Scientist: The target is a RelE/StbE family mRNA interferase toxin from Epsilonproteobacteria: MLDIAIHKTFTKDVKKAKLNPTNSAKLFMYISLLLNGEELPSQSKDHDLTGTYQDTREFHISGDLLVVYRIEENTLELLRLGTHSQLFK

The starting binder is a nanobody: QWQLVESGGGLVQAGGSLRLSCTASGFTVSDALVGWYRQTAGNEREWVAFIGVGEPIIYADSVKGRFTISRDNAKNTVYLQMNSLKPEDTAVYYCAANDPERGIVRISSMAYWGQGTPVTVSS

Predicted starting complex, target first:
């Protein structure tokens, strides 16, 4: 099972987002799958990012709400959470 | 100064239940990243359960479905409800916390620790 590293940017993003219970449950489920080395469901549209966020990936909790993360050195790093416009202006 | 005090450990038969408590002082538990860890003699501490500020509740695979972490903000306390206990759950259980505003927080290297509460599960 991976270690987890929570960046303060992610913590601030989560506080700002004020996730509803449905989105919180999805966030928990997807993080748990990643920690155990399991694939995310196809609806999460998990994929590599390019450009500014090189060496990172994103998954969707809902249509416009996504998480930016990286897996490096046996560690899941939680980097950002928010809408596409919030994260990629 | 951040302090954590665990309680509720003891001796219990296999298949039994026990609830551990972690009471914080110097900070509000809802503003912190808090986890439970355990250590057997001669081994490294292992992460068991984690509850964060707005982050989800996450469990180690070995305890998923048996252990439940929760938080009581009025009492500034985090709990670990341990059900269906097995002899391999025997360990000293530690509560630990980090301030998420202090950069990157890793659950493998928490900054503040309680003194531990021993749990023995007899067969």
């Amino acid at each position: 099972m991976l270690d987890i590293a929570i960046h303060k940017t992610f913590t601030k993003d989560v506080k700002k987002a004020k996730l509803n219970p449905t989105n919180s449950a999805k966030l928990f489920m997807y993080i748990s799958l990643l920690l155990n080395g399991e694939e995310l469901p196809s609806q999460s549209k998990d994929h590599d990012l390019t450009g500014t966020y090189q060496d990172t990936r994103e998954f969707h909790i809902s249509g416009d709400l996504l998480v930016v993360y990286r897996i490096e050195e046996n560690t899941l790093e939680l980097l950002r959470l928010g809408t596409h416009s919030q994260l990629f202006k | 100064q951040w302090q954590l005090v665990e309680s509720g450990g003891g001796l219990v038969q296999a298949g039994g239940s026990l609830r551990l408590s972690c009471t914080a002082s110097g900070f509000t538990v809802s503003d912190a990243l808090v986890g439970w860890y355990r250590q057997t003699a001669g081994n490294e501490r292992e992460w068991v359960a984690f509850i964060g500020v707005g982050e989800p509740i996450i469990y180690a695979d070995s305890v998923k479905g048996r252990f439940t972490i929760s938080r009581d903000n009025a009492k500034n306390t985090v709990y670990l409800q341990m059900n269906s206990l097995k002899p391999e759950d025997t360990a000293v259980y530690y509560c630990a916390a980090n301030d998420p505003e202090r950069g990157i927080v890793r659950i493998s290297s928490m900054a503040y620790w309680g003194q531990g509460t021993p749990v023995t599960v007899s067969s």

What is the site like?

Colleague: It combines a target strand, D3 to H7, with helices bearing nonpolar residues such as F10, V14, L27 and F28 and the charged K8 and K15. The starting nanobody has no reliable placement on the toxin. All structures and binding changes here are computed predictions, not laboratory measurements. Numbering is sequential along each chain, not by an antibody scheme, and substitutions are always in the binder.

Scientist: As a first step, does P56V in CDR2 weaken or strengthen the grip?

Colleague: Neither; the predicted grip is essentially unchanged. Valine rests against target L27, but that nonpolar contact brings no clear gain. The starting design remains the current lead, which only an improvement replaces.

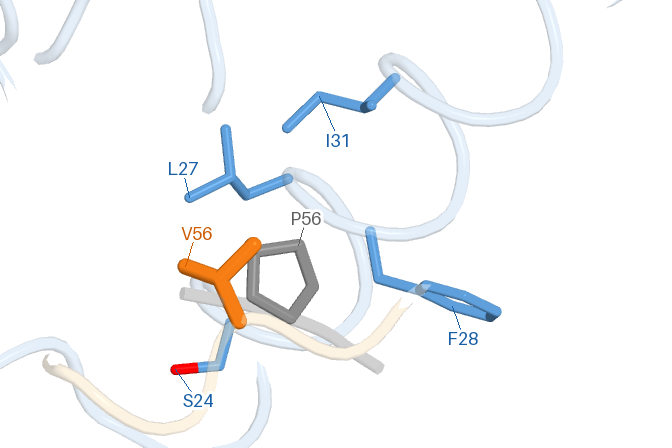
P56V, with the old side chain gray, the new one orange, and target S24, L27, F28 and I31 blue. Dashes in these pictures mark polar contacts in a single prediction; a bond that most other predictions lack is treated as absent in the text.

Scientist: Is R106S in CDR3 likely to hurt the interaction?

Colleague: Yes, it is predicted to hurt. A long, positive side chain becomes a small polar one, but neither design settles into a dependable pose, so contacts cannot explain the loss.

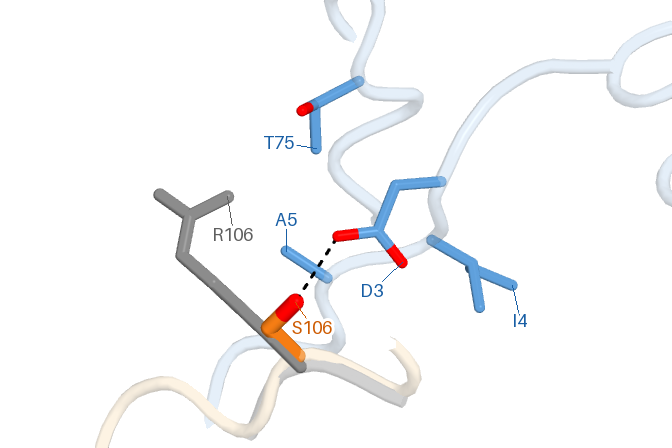
R106S with target D3, I4, A5 and T75.

Scientist: Does P56G tighten or loosen the complex?

Colleague: Neither; the modelled complex is about as tight as before. Glycine frees the backbone that proline restrains, yet the binder's placement stays uncertain. Flexibility alone seems to offer little here.

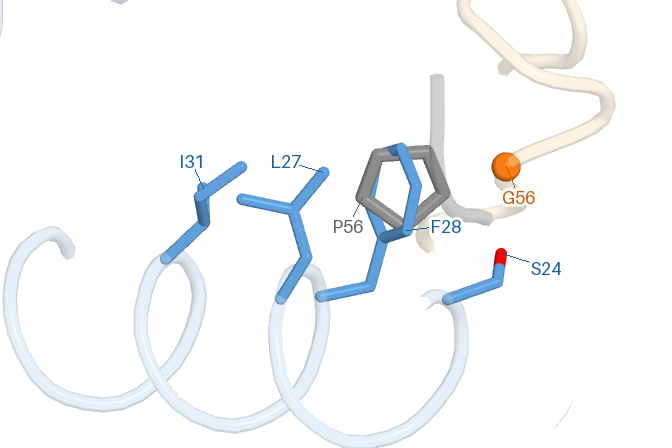
P56G with target S24, L27, F28 and I31.

Scientist: Explain what V105I+S108N does to binding.

Colleague: It impairs predicted binding. Both CDR3 side chains grow, one nonpolar and one polar. With no trustworthy pose and both changed together, this step cannot assign the blame.

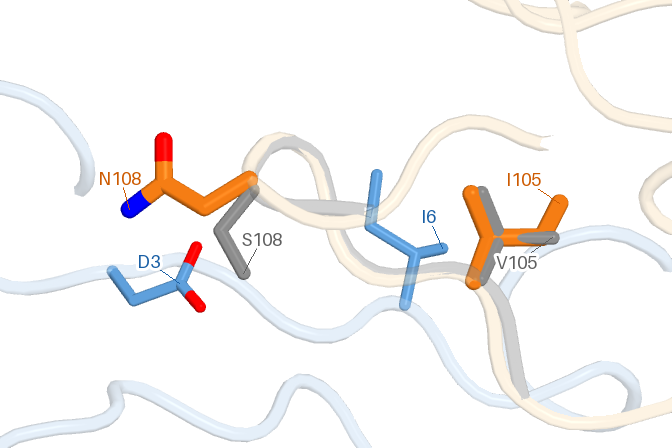
V105I+S108N with target D3 and I6.

Scientist: Does I104Q compromise binding relative to the current lead?

Colleague: Yes, the prediction is that it does. This CDR3 position may prefer a branched, nonpolar side chain to a polar amide, though there are no reliable contacts to confirm that.

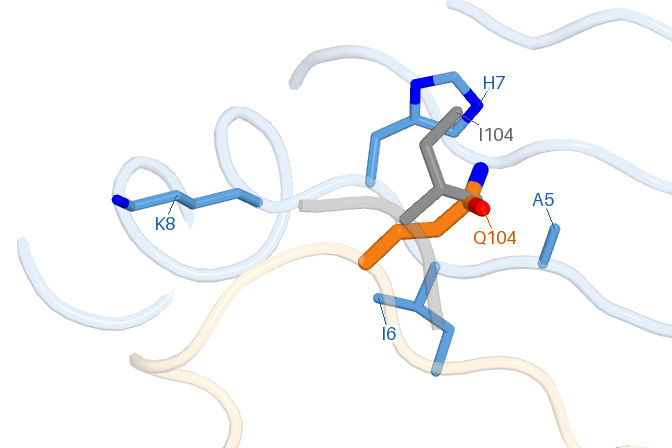
I104Q with target A5, I6, H7 and K8.

Scientist: Is complex formation favored or disfavored by E55H?

Colleague: Neither; computed formation is about the same. Removing this negative charge from CDR2 leaves the docking unresolved, and the starting design still leads.

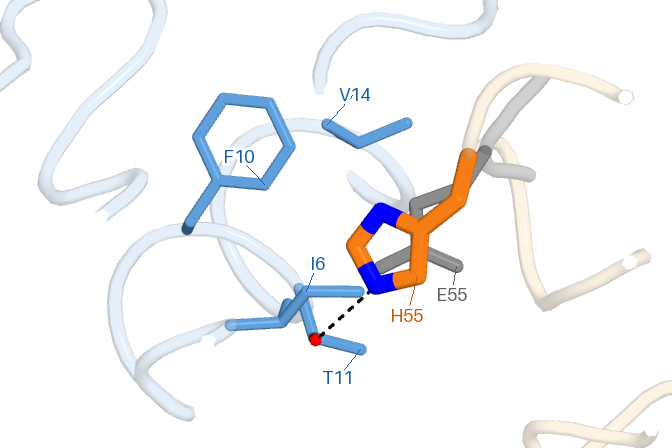
E55H with target I6, F10, T11 and V14.

Scientist: Does G103E weaken or strengthen the grip?

Colleague: It strengthens the predicted grip and is carried forward. The binder now has a defined pose, with the backbone of E103 in CDR3 hydrogen-bonded to that of target K8. Glycine could make that bond too, so glutamate may help by restraining the loop or by bringing negative charge near the lysine.

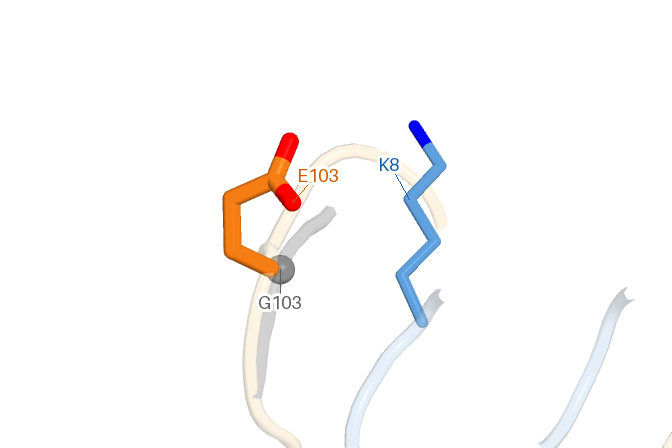
G103E with target K8.

Scientist: On this new lead, is R106S likely to hurt?

Colleague: Yes, it is again expected to hurt. R106 lies against target A5, whereas with serine the binder can no longer be placed reliably. Serine is probably too short to cover that part of the strand.

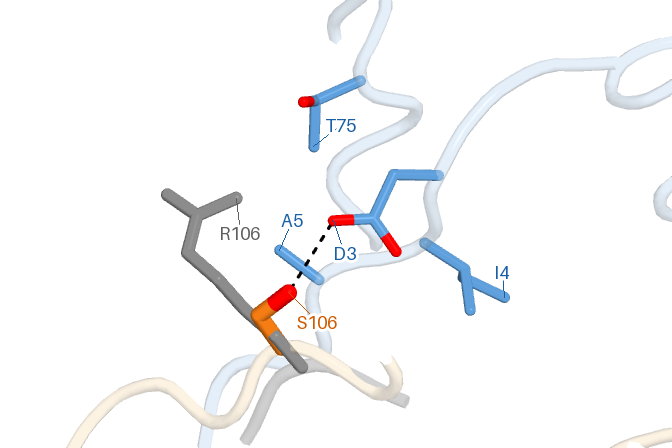
R106S with target D3, I4, A5 and T75.

Scientist: Does V53L in CDR2 tighten or loosen the complex?

Colleague: It tightens the modelled complex greatly and joins the current lead. Valine contacts target T11 and K15; leucine keeps both and reaches target K12. Elsewhere, binder W47, E55 and I57 gain contacts with target I4, V14 and F10 respectively, while binder I58 leaves target F28 and binder R106 leaves target A5. The longer side chain seems to reseat the interface.

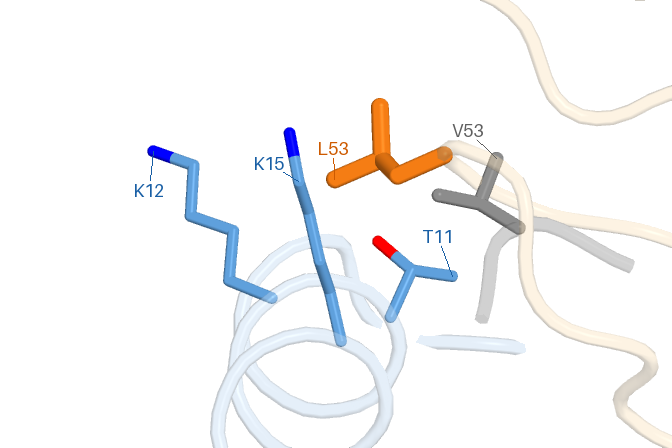
V53L with target T11, K12 and K15.

Scientist: Explain what V105I does on its own.

Colleague: It severely impairs predicted binding. Either residue forms a backbone hydrogen bond with target I6, but binder E55 loses its contact with target V14. Perhaps there is no room for the extra carbon, and the disturbance spreads to CDR2.

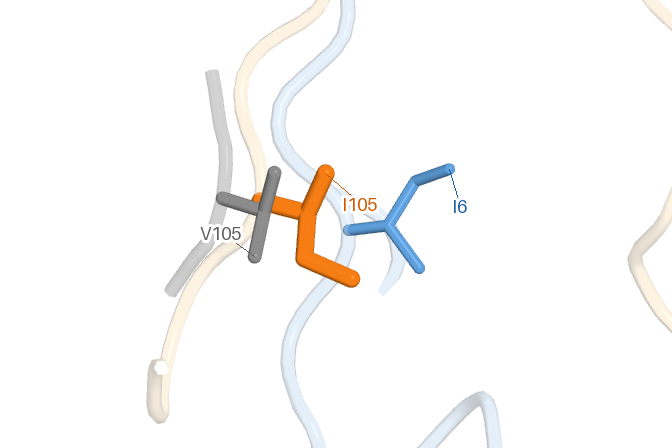
V105I with target I6.

Scientist: Does P56F compromise binding relative to the current lead?

Colleague: No, it is a predicted improvement, and it stays. Proline only grazes target V14 and F28, while phenylalanine nestles among target I6, F10, V14, L27, I31 and L78. The ring probably fills a hydrophobic pocket between strand and helices, which the smaller valine and glycine could not do.

Binder F50 and I58 also gain contacts with target I6 and F28 respectively, and binder E55 trades contact with target V14 for a backbone hydrogen bond to target S24. Binder L33 comes away from target I6, and binder L53 from target K12.

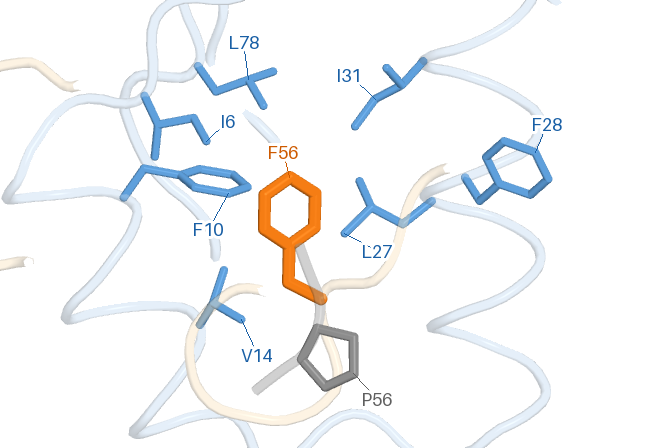
P56F with target I6, F10, V14, L27, F28, I31 and L78.

Scientist: Is complex formation favored or disfavored by G52N?

Colleague: Strongly disfavored, in the prediction. This CDR2 glycine has no consistent target contact, and asparagine merely brushes target I6 and T11. Binder L33 regains target I6, but binder F56 loses target I6 and V14, and binder E55 loses its bond to target S24. A side chain here may push the loop out of its seat.

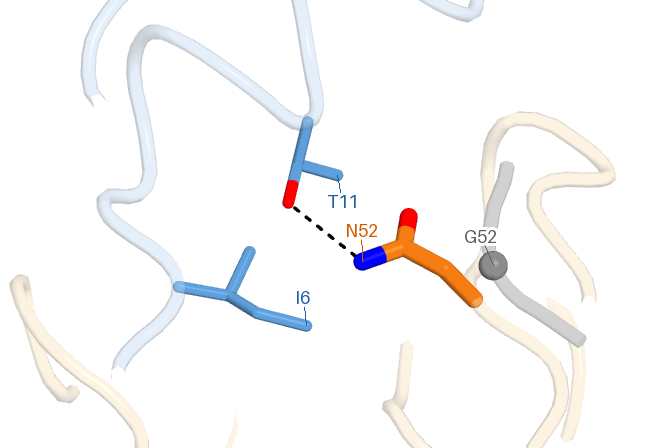
G52N with target I6 and T11.

Scientist: Does the reversal L53V weaken or strengthen the grip?

Colleague: It weakens the modelled grip sharply. Valine still touches target T11 and K15, but binder F56 loses target V14, and binder E101 loses its salt bridge with target K8. Leucine's length apparently helps position both loops.

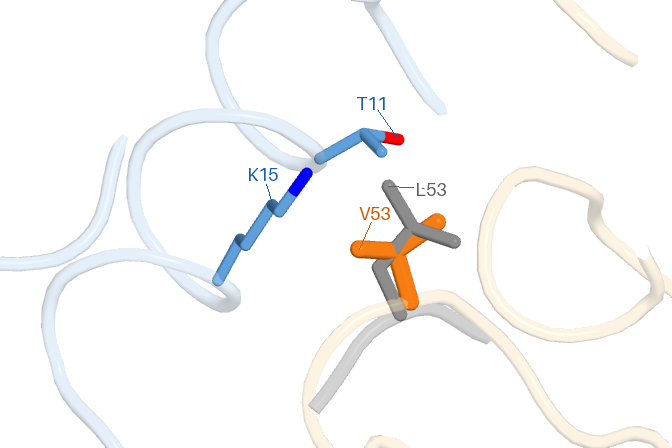
L53V with target T11 and K15.

Scientist: Is L53Q likely to hurt the interaction?

Colleague: Yes, it is predicted to hurt badly. Glutamine also keeps target T11 and K15, and binder L33 picks up target I6, but binder E101 again loses its salt bridge. Length alone seems insufficient; leucine's nonpolar tip probably better suits the threonine's methyl group and the lysine's hydrocarbon stem.

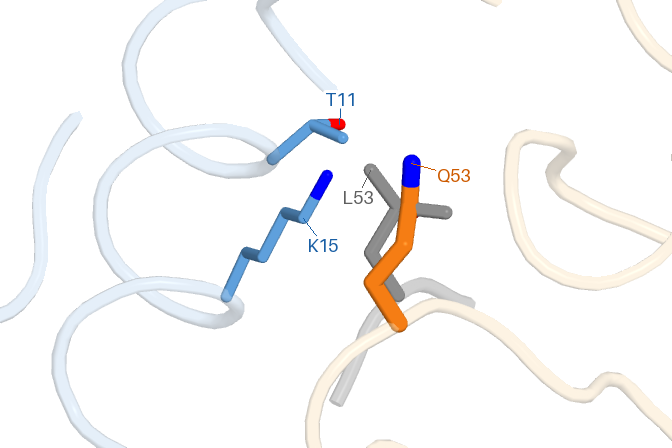
L53Q with target T11 and K15.

Scientist: Does I104V tighten or loosen the complex?

Colleague: Neither; the modelled complex holds about equally well, so isoleucine stays. Both residues lie against target A5 and H7. Taken with the glutamine result, this suggests that a branched, nonpolar side chain matters more than its exact size.

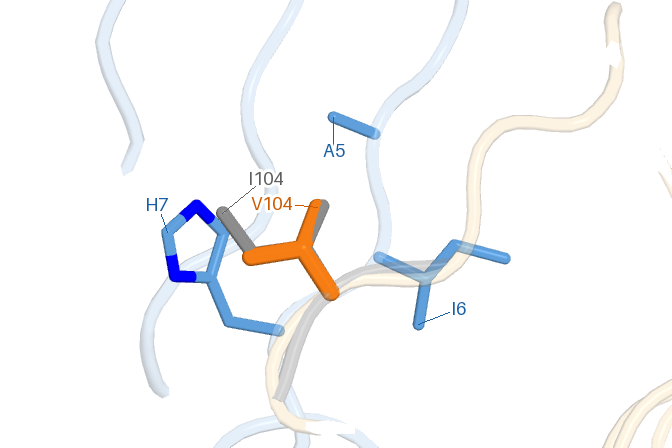
I104V with target A5, I6 and H7.

Scientist: Explain what the reversal E103G does to binding.

Colleague: It impairs computed binding. In the current lead, E103 makes both a backbone hydrogen bond and a salt bridge with target K8. Glycine keeps only the backbone bond, and a new contact between binder P100 and target T11 does not compensate. That suggests the charge itself contributes.

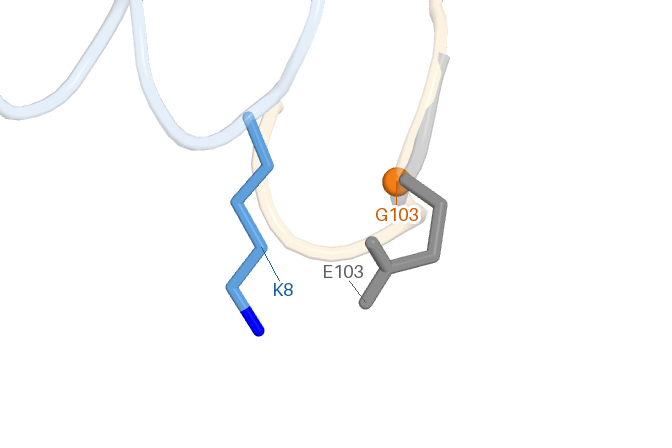
E103G with target K8.

Scientist: Does S108N alone compromise binding?

Colleague: No, it roughly matches the current lead in predicted binding, and serine stays. Asparagine keeps a hydrogen bond to target D3 and leans against it, but loses serine's backbone hydrogen bond to that residue. The exchange appears to be even.

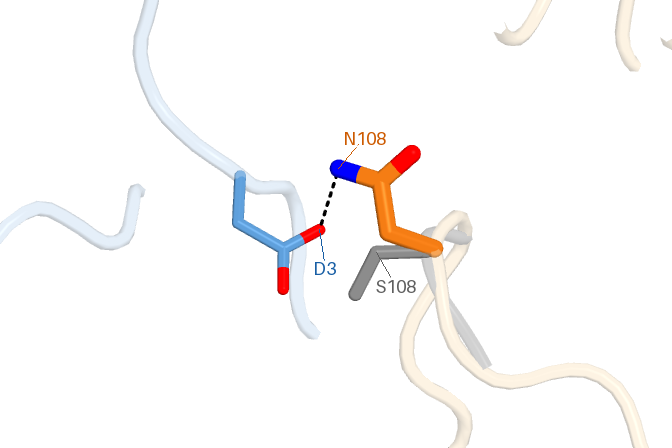
S108N with target D3.

Scientist: Is complex formation favored or disfavored by P100V+R106Y?

Colleague: Favored, in the prediction, and both CDR3 substitutions are kept. Proline only skims target K8 and T11, whereas valine sits against that threonine. Tyrosine gives up arginine's salt bridge with target D3 and hydrogen bond to target T75, but keeps contact with target A5 and lies against T75. Added packing may outweigh the lost polar bonds, though neither substitution can be credited alone.

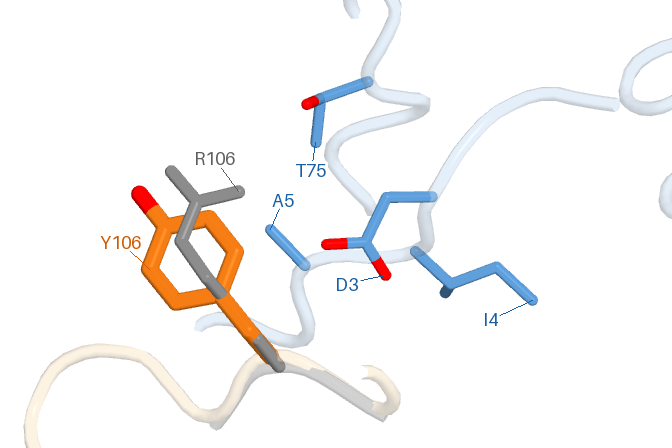
R106Y with target D3, I4, A5 and T75.

Scientist: Does I107L weaken or strengthen the grip?

Colleague: Neither; the expected grip is essentially unchanged, so isoleucine remains. Both isomers pair their backbone with that of target I4 and press against target I4 and I6. The branch position seems unimportant here.

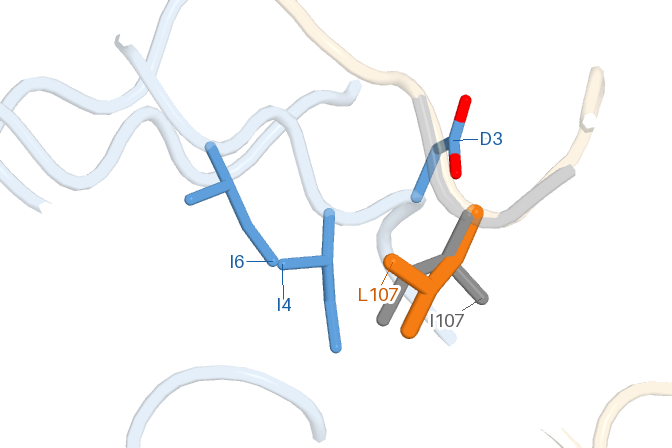
I107L with target D3, I4 and I6.

Scientist: Which design is best overall?

Colleague: The one carrying V53L+P56F+P100V+G103E+R106Y. It has a confidently modelled interface and is predicted to bind far better than the start. Its sequence is: QWQLVESGGGLVQAGGSLRLSCTASGFTVSDALVGWYRQTAGNEREWVAFIGLGEFIIYADSVKGRFTISRDNAKNTVYLQMNSLKPEDTAVYYCAANDVEREIVYISSMAYWGQGTPVTVSS

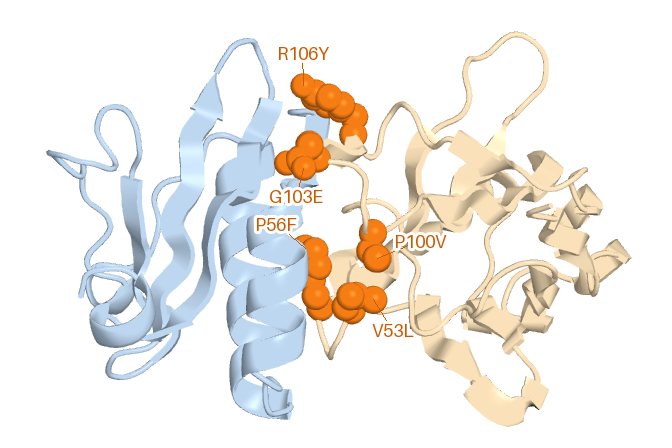
The whole final complex, with the target pale blue, the binder pale orange, and side chains that differ from the start as orange spheres.

Scientist: What does this target want from a binder?

Colleague: The predictions favor a CDR3 that runs alongside the target's strand, with binder residues 103, 105 and 107 pairing backbone to backbone with target K8, I6 and I4. Glutamates at binder 101 and 103 meet the charge of target K8. Binder 104 accepts isoleucine or valine, 107 isoleucine or leucine, and 108 a small hydrogen-bonding side chain facing target D3. Binder V100 and Y106 are favored as a pair.

In CDR2, they favor an aromatic ring at 56 for the hydrophobic pocket, leucine at 53 against target T11 and K15, and glycine at 52. Binder I58, Y59 and K64 also cover target F28, and binder D61 hydrogen-bonds to target S32 and N36, though no substitution tests these.

The changes to avoid in the binder are asparagine at 52, a shorter or polar residue at 53, glycine at 103, glutamine at 104, isoleucine in place of valine at 105, and serine at 106. Several of these keep their own contacts while disturbing others, so each substitution is best judged across the whole predicted interface.